# Recognising a nonpolar helical surface on TraA

The IncI1 plasmid conjugative transfer protein TraA, from bacteria, presents a largely helical site rich in methionine, leucine, valine and phenylalanine. Such side chains offer few directional bonds, so a binder has to recognise them mainly by shape, covering their oily surfaces without crowding them. The binder here is a helical miniprotein of 89 residues.

Target sequence: MSPQMIQKLPAIHLLEGMFPELTTNQLKVCVFYAMGVPYDAIAQNCRLSPETVRTYLKRSLKNLNLDGYDALRSAVLMRTFVFMIGNTAKENEKM

Starting binder: MEELIKAIVRSIVEAINKFPALSKSEKKYHTKLLYELGDAIIKYVRGEISEKELKRKMREIVKKLMKNPNFRELLKAAEEKFGGRSLNQ

In silico complex, binder last:
């Protein structure tokens, strides 16, 4: 199950460089959360208890210096967008 | 994979709608461009278009998005707030 779920995420190693504040396991949990995956499904996919999922999300908030889970979801989604757009814009300028 | 792309597009559209420097028409135009971007990425994931075609569409859409200085300010603010740097500085 876990290898199949890893393949469903965008290349997680690319995201790791964008989130140096987080461990790989914290990042996986945060990405699932940002996608709207329920806690129980996150726990199953990551082989964690629901309590551990909540702990990882809370630690991620502190590591990212954010004030709440809506901000966490926004940070994951917006940083990914900013990275994608920024790279494309830089490529456009070089061409 | 499609669900992450949809979540990203929805999040950006929400940010655009809350950004006071953008007019209603600018919000509508950029929202349309973002849905076109998301659609292109989803078609690529489905195998309906090639990577070369995706990159061409992305370059065109991003060029249009970046023409608006108020959208560039939104992107800069998002980068400062969420872009992987500490909040000091």
């Amino acid at each position: 199950m876990s290898p199949q779920m890893i393949q469903k995420l965008p290349a997680i190693h690319l995201l790791e460089g964008m989130f140096p504040e987080l461990t790989t396991n914290q990042l996986k949990v945060c990405v699932f959360y940002a996608m709207g995956v329920p806690y129980d499904a996150i726990a199953q996919n990551c082989r964690l208890s629901p309590e551990t999922v909540r702990t990882y999300l809370k630690r991620s908030l502190k590591n990212l210096n954010l004030d709440g889970y809506d901000a966490l979801r926004s940070a994951v989604l917006m940083r990914t967008f900013v990275f994608m757009i920024g790279n494309t814009a830089k490529e456009n300028e070089k061409m | 994979m499609e669900e992450l792309i949809k979540a990203i597009v929805r999040s950006i559209v929400e940010a655009i709608n809350k950004f006071p420097a953008l007019s209603k028409s600018e919000k509508k135009y950029h929202t349309k461009l973002l849905y076109e971007l998301g659609d292109a990425i989803i078609k690529y994931v489905r195998g309906e278009i090639s990577e070369k075609e995706l990159k061409r569409k992305m370059r065109e859409i991003v060029k249009k998005l970046m023409k608006n200085p108020n959208f560039r300010e939104l992107l800069k603010a998002a980068e400062e707030k969420f872009g992987g740097r500490s909040l000091n500085q």

All structures and binding effects described here are computed, and would need experiments to confirm them. Each variant is made from the running best and compared with it, beginning with the starting binder.

## L37→M and E79→V

In this binder, L37→M with E79→V leaves predicted binding about the same. In helix 2, binder L37 only grazes target I85, whereas methionine rests against it. In helix 4, valine meets target V82 just as glutamate does. The added nonpolar contact brings no evident net benefit, and neither edit is kept.

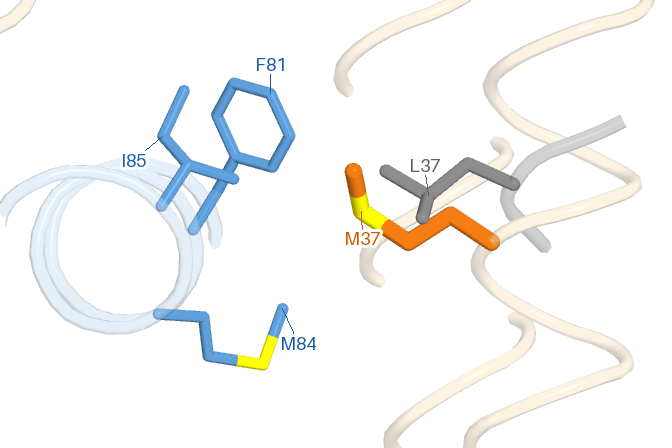
Binder L37→M near target F81, M84 and I85, with the old side chain gray, the new one orange and target residues blue. Here and below, any dashes link polar atoms that lie close in one sampled model; the discussion ignores those that don't recur across predictions.

## L4→F

Here is the call for L4→F: predicted binding is up. Leucine at this helix 1 position reaches only target M35. Phenylalanine keeps that contact and extends to target L15, V31, V76, L77 and T80. The larger, flat ring probably fills a mostly nonpolar pocket that leucine leaves partly empty. This variant becomes the running best.

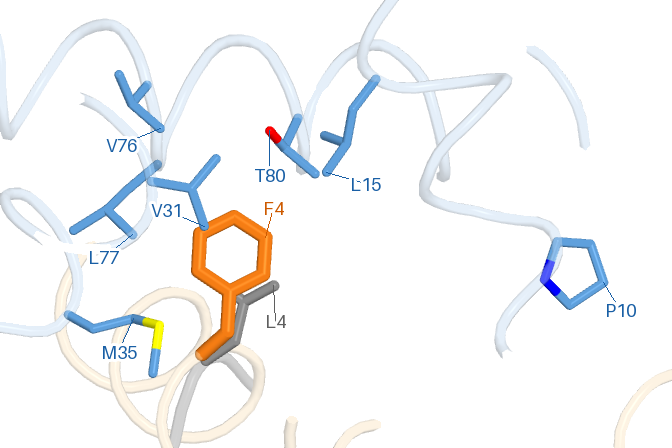
Binder L4→F among target L15, V31, M35, V76, L77 and T80.

## E79→K and F82→Y

Predicted affinity class for E79→K with F82→Y: greatly improved. Both helix 4 positions keep their partners. Lysine lies against target V82, while tyrosine covers target S74, A75 and M78 and retains the backbone hydrogen bond to target R79.

The new contacts appear in the binder's tail, where S86 hydrogen-bonds to the backbone of target M18 and L87 meets target R79. A better seated tail may explain the gain, although neither edit can be credited alone. Both are carried forward.

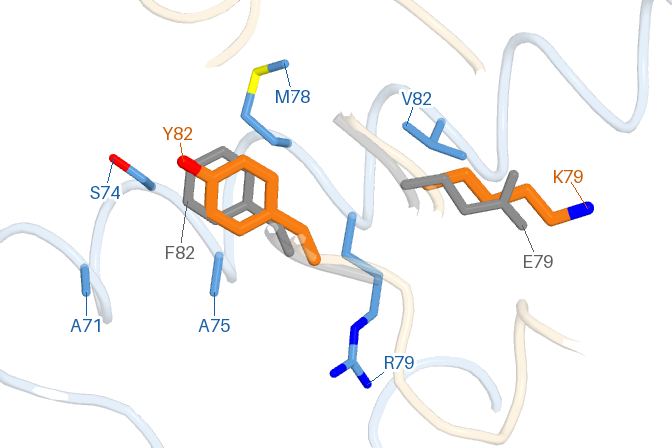
Binder F82→Y and E79→K beside target S74, A75, M78, R79 and V82.

## M1→I

In this binder, M1→I sharply reduces predicted binding. The terminal methionine brushes target L9, while isoleucine finds no lasting partner. At the other end of the binder chain, S86 loses its hydrogen bond to target M18 and L87 leaves target F83. The small local change hardly explains so large a loss, which may be indirect. M1 stays.

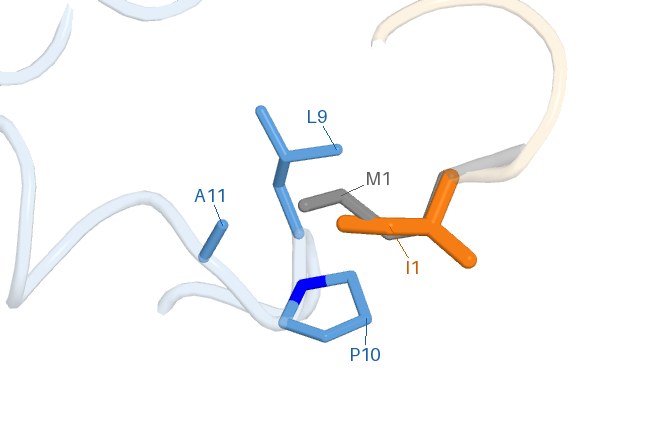
Binder M1→I near target L9, P10 and A11.

## F4→I

The call for F4→I is that predicted binding is far down. Isoleucine holds target M35 but gives up the rest of the pocket, and binder F71 parts from target F81. Isoleucine thus has the same limited reach as leucine, suggesting that this pocket needs the ring's size and shape as well as a nonpolar surface. The running best keeps F4.

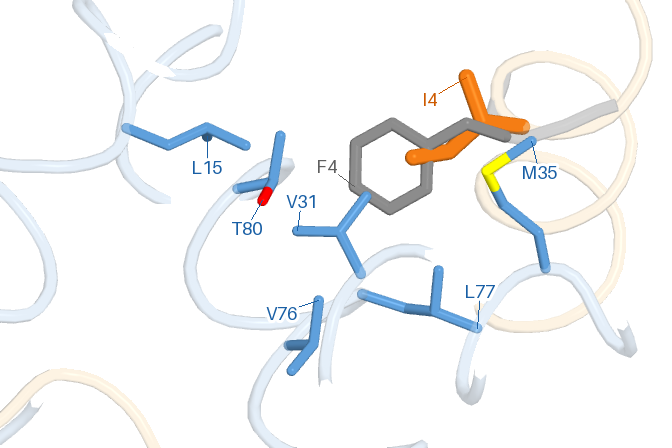
Binder F4→I among target L15, V31, M35, V76, L77 and T80.

## A7→Y

Predicted affinity for A7→Y is severely compromised. Alanine and tyrosine at this helix 1 position both touch target L77, so the ring adds no partner, and neighbouring binder I8 loses target F81. A bulky residue here plausibly keeps the helix from settling closely against the target. The edit is dropped.

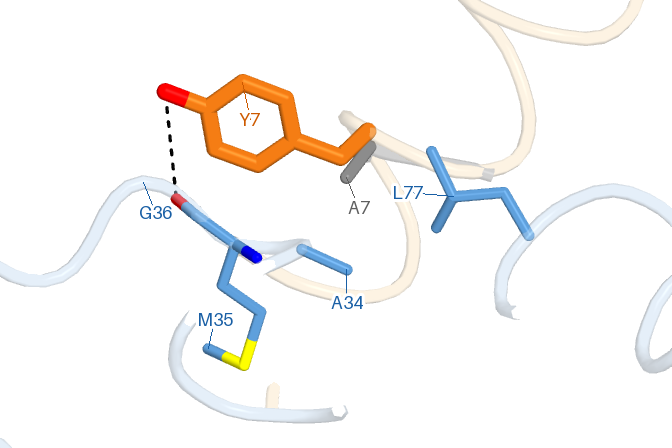
Binder A7→Y beside target A34, M35, G36 and L77.

## I12→A and V45→L

In this binder, I12→A with V45→L boosts predicted binding. In helix 1, alanine keeps target F81 but releases target M78. Binder position 45, in helix 2, has no persistent target contact before or after. Elsewhere, binder Y82 settles against target R79, while binder F71 and L75 leave target F81.

The smaller residue may let the helices sit more comfortably, or leucine may help the binder's own fold; the pair does not separate these possibilities. Both edits enter the running best.

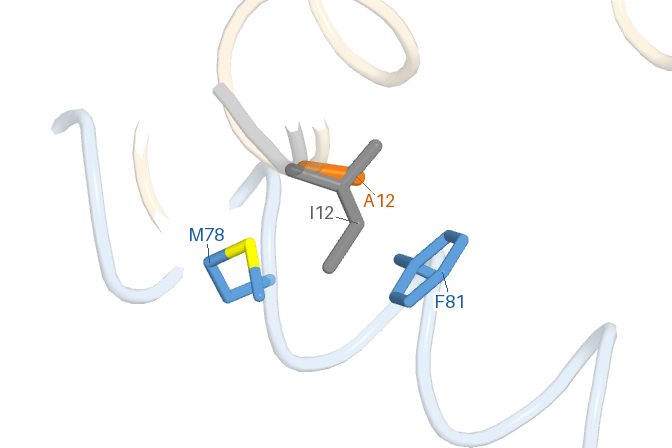
Binder I12→A beside target M78 and F81.

## A12→I and Y82→F

Here is the call for A12→I with Y82→F: predicted binding is steeply down. Isoleucine regains target M78, and binder F71 and L75 return to target F81. Phenylalanine keeps the backbone hydrogen bond to target R79 but no longer rests against that residue. In the tail, binder S86 loses target M18 altogether and binder L87 loses target V82. These losses may outweigh the recovered contacts, though either edit could be responsible. Neither is kept.

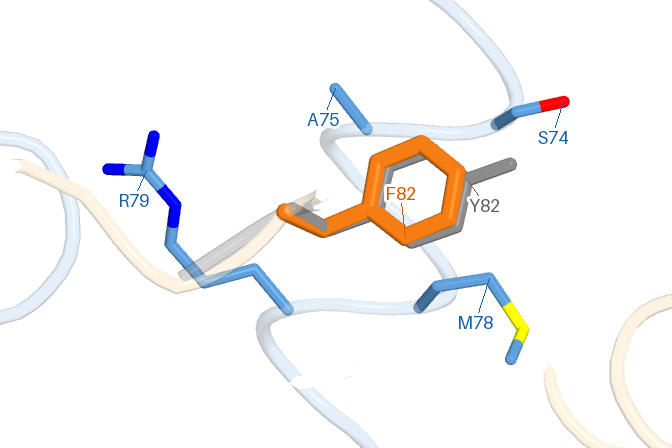
Binder Y82→F beside target S74, A75, M78 and R79.

## L34→W

Predicted affinity class for L34→W: severely compromised. From helix 2, leucine touches target F81, and tryptophan touches both F81 and I85. Binder S86 meanwhile lies less closely against target M18. The large indole may displace neighbouring parts of the interface, although the contacts alone do not account for the size of the loss. L34 stays.

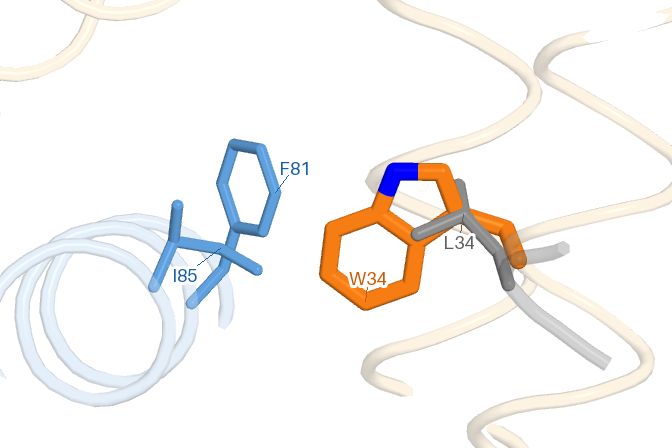
Binder L34→W beside target F81 and I85.

## Y82→S and L87→Y

In this binder, Y82→S with L87→Y reduces predicted binding. Serine retains target M78 and R79, including the backbone hydrogen bond, but falls short of target S74 and A75. Binder L87 lies against target R79, V82 and F83, whereas tyrosine there makes no stable contact.

Binder S86 also loses target M18 and binder R59 loses target M95, although binder L75 regains target F81. Both edits uncover target surface, so both may contribute, and the running best is unchanged.

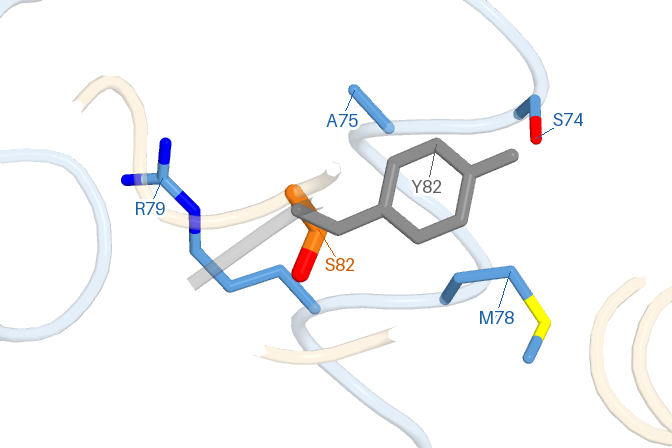
Binder Y82→S beside target S74, A75, M78 and R79.

## G83→S

The call for G83→S is that predicted binding is down. Either residue, at the end of helix 4, only skims target R79. Binder S11 gains target M78, but binder S86 lets go of target M18 and binder L87 of target R79. Glycine allows backbone angles that other residues resist, so it may help the tail turn toward the target. G83 is retained.

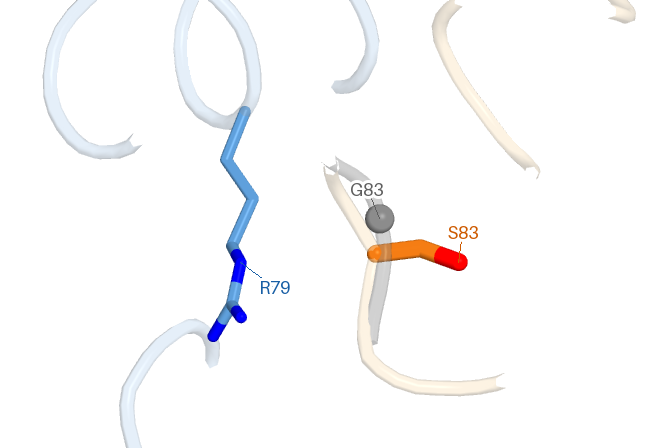
Binder G83→S near target R79.

## I8→A and Y82→F

Predicted affinity for I8→A with Y82→F is heavily compromised. Binder I8 spans target L77, T80 and F81 from helix 1, while alanine scarcely reaches L77. Phenylalanine again loses close contact with target R79 while keeping the backbone hydrogen bond. A gap left by the isoleucine is a plausible cause, but its cost cannot be separated from that of removing the tyrosine hydroxyl. Both edits are dropped.

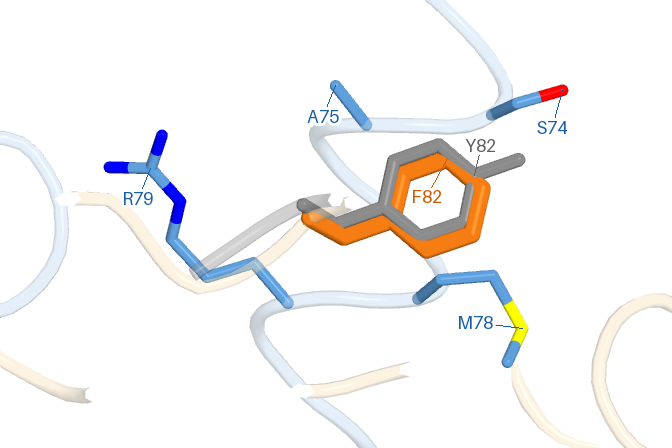
Binder Y82→F with target S74, A75, M78 and R79.

## R59→S and G84→W

In this binder, R59→S with G84→W reduces predicted binding. In helix 3, the long arginine lies along target N92 and M95. Serine gives up that packing, keeps the backbone hydrogen bond to N92 and adds another hydrogen bond to it.

In the tail, glycine sits at the fringe of target E21 and R79, while tryptophan leans on target P20 and R79. Binder S86 loses target M18, and binder F4 loses target T80. The new contacts apparently fail to repay those lost, and neither edit is kept.

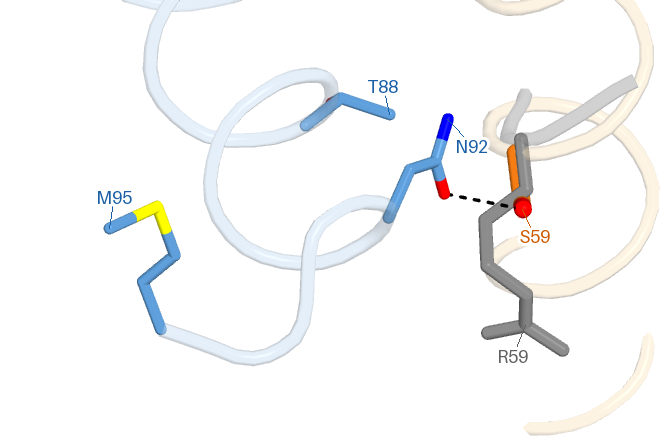
Binder R59→S beside target T88, N92 and M95.

## M1→I and S86→Y

Here is the call for M1→I with S86→Y: predicted binding is far down. In the running best, M1 rests on target K8, a contact that isoleucine lacks. Tyrosine spreads over target G17, M18, P20 and F83 but forfeits serine's hydrogen bond to the M18 backbone. Because M1→I alone is very costly in an earlier variant, this result says little about S86→Y itself. Neither edit is carried forward.

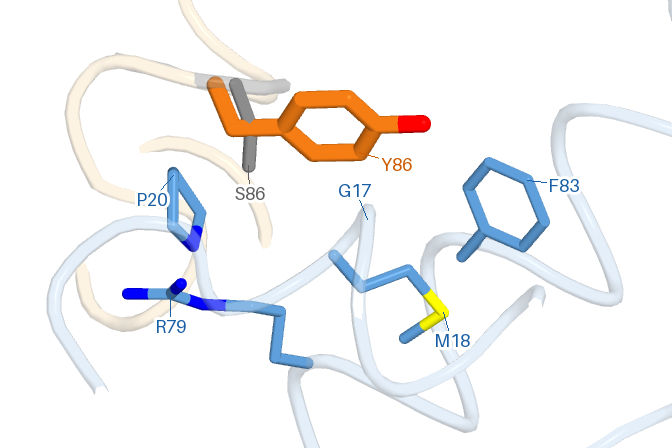
Binder S86→Y among target G17, M18, P20, R79 and F83.

## Y82→W

Predicted affinity class for Y82→W: essentially unaltered. Tryptophan keeps target S74, A75 and M78 and the backbone hydrogen bond to target R79. It trades packing against R79 for contact with target A71, and binder F71 regains target F81. This patch seems to accept either large ring, perhaps because each carries a polar group. Y82 stays in the running best.

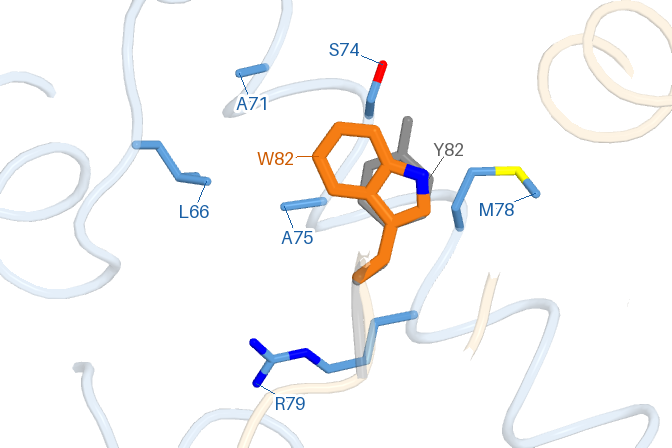
Binder Y82→W beside target A71, S74, A75, M78 and R79.

## A15→Q and K57→R

In this binder, A15→Q with K57→R does not appreciably alter predicted binding. From helix 1, glutamine lies against target M78, which alanine only brushes. Neither lysine nor arginine at binder position 57, in helix 3, engages the target. Binder F71 and L75 regain target F81, while binder Y82 eases away from target R79. These shifts may cancel or simply matter little, and the edits are not kept.

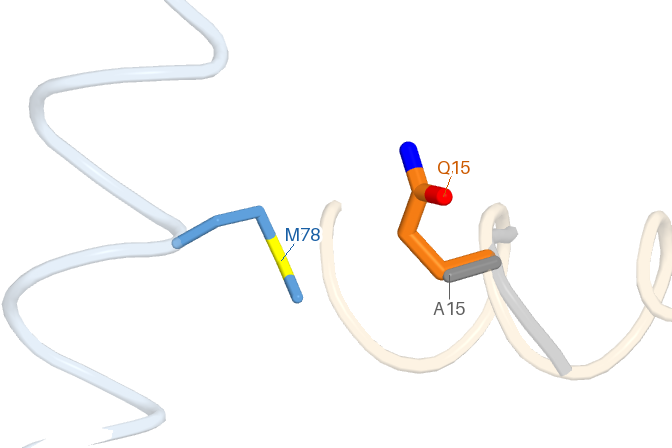
Binder A15→Q beside target M78.

## K63→Y

The call for K63→Y is that predicted binding is flat. Both side chains make only glancing contact with target N92 from helix 3, and binder L75 regains target F81 without evident benefit. The position probably lies too near the rim for this exchange to matter. K63 stays.

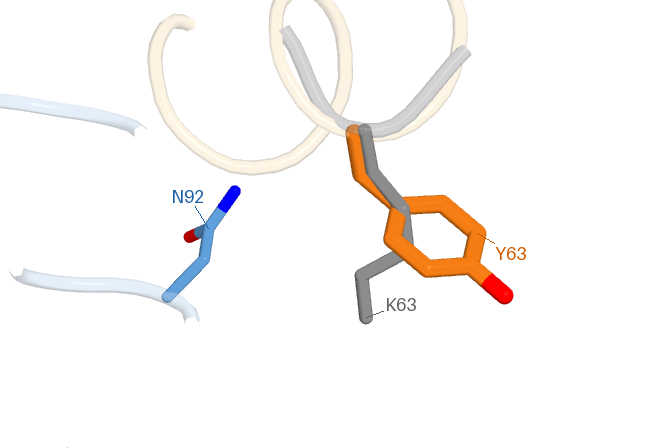
Binder K63→Y near target N92.

## What the predictions favor

The best design overall is the I12→A and V45→L variant, which also carries L4→F, E79→K and F82→Y. Its predicted binding is far better than that of the starting binder, and its interface is modelled with confidence.

Final binder: MEEFIKAIVRSAVEAINKFPALSKSEKKYHTKLLYELGDAIIKYLRGEISEKELKRKMREIVKKLMKNPNFRELLKAAKEKYGGRSLNQ

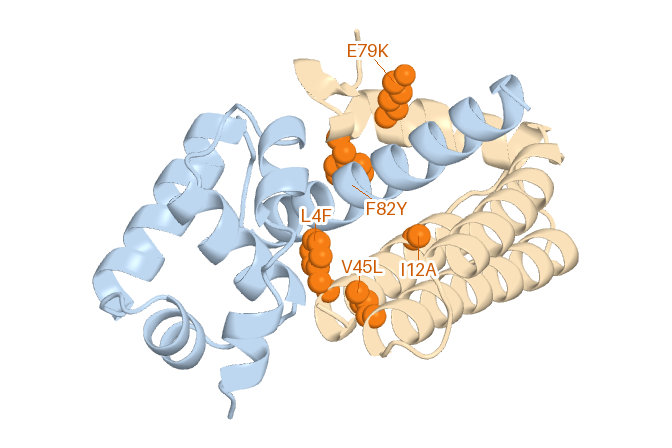
The whole final complex, with the target pale blue, the binder pale orange and side chains that differ from the start as orange spheres.

On binder helix 1, the predictions favor a pattern of large and small nonpolar side chains. Position 4 wants phenylalanine, which reaches further into the target pocket than leucine or isoleucine does, while position 7 favors alanine over a bulky ring. Binder I8 and A12 complete this face against target L77, T80 and F81, though the evidence for them comes from paired edits. In helix 2, position 34 suits leucine better than tryptophan. Binder V62, M66 and L75 supply further nonpolar contacts that no variant tests, and binder R59 reaches target N92 and M95.

Binder position 82 favors a large ring with a polar group, either tyrosine or tryptophan, over target S74, A75 and M78. Beyond it, the favored tail has glycine at 83, a serine at 86 that hydrogen-bonds to the backbone of target M18, and a leucine at 87 against target R79, V82 and F83.

The changes to avoid in the binder are isoleucine at 1 or 4, large rings at 7 or 34, and edits that loosen the tail, a feature of many of the variants predicted to bind less well. Extra contact alone is a poor guide on this surface: the predictions reward added bulk most clearly where the target appears to have a pocket to receive it.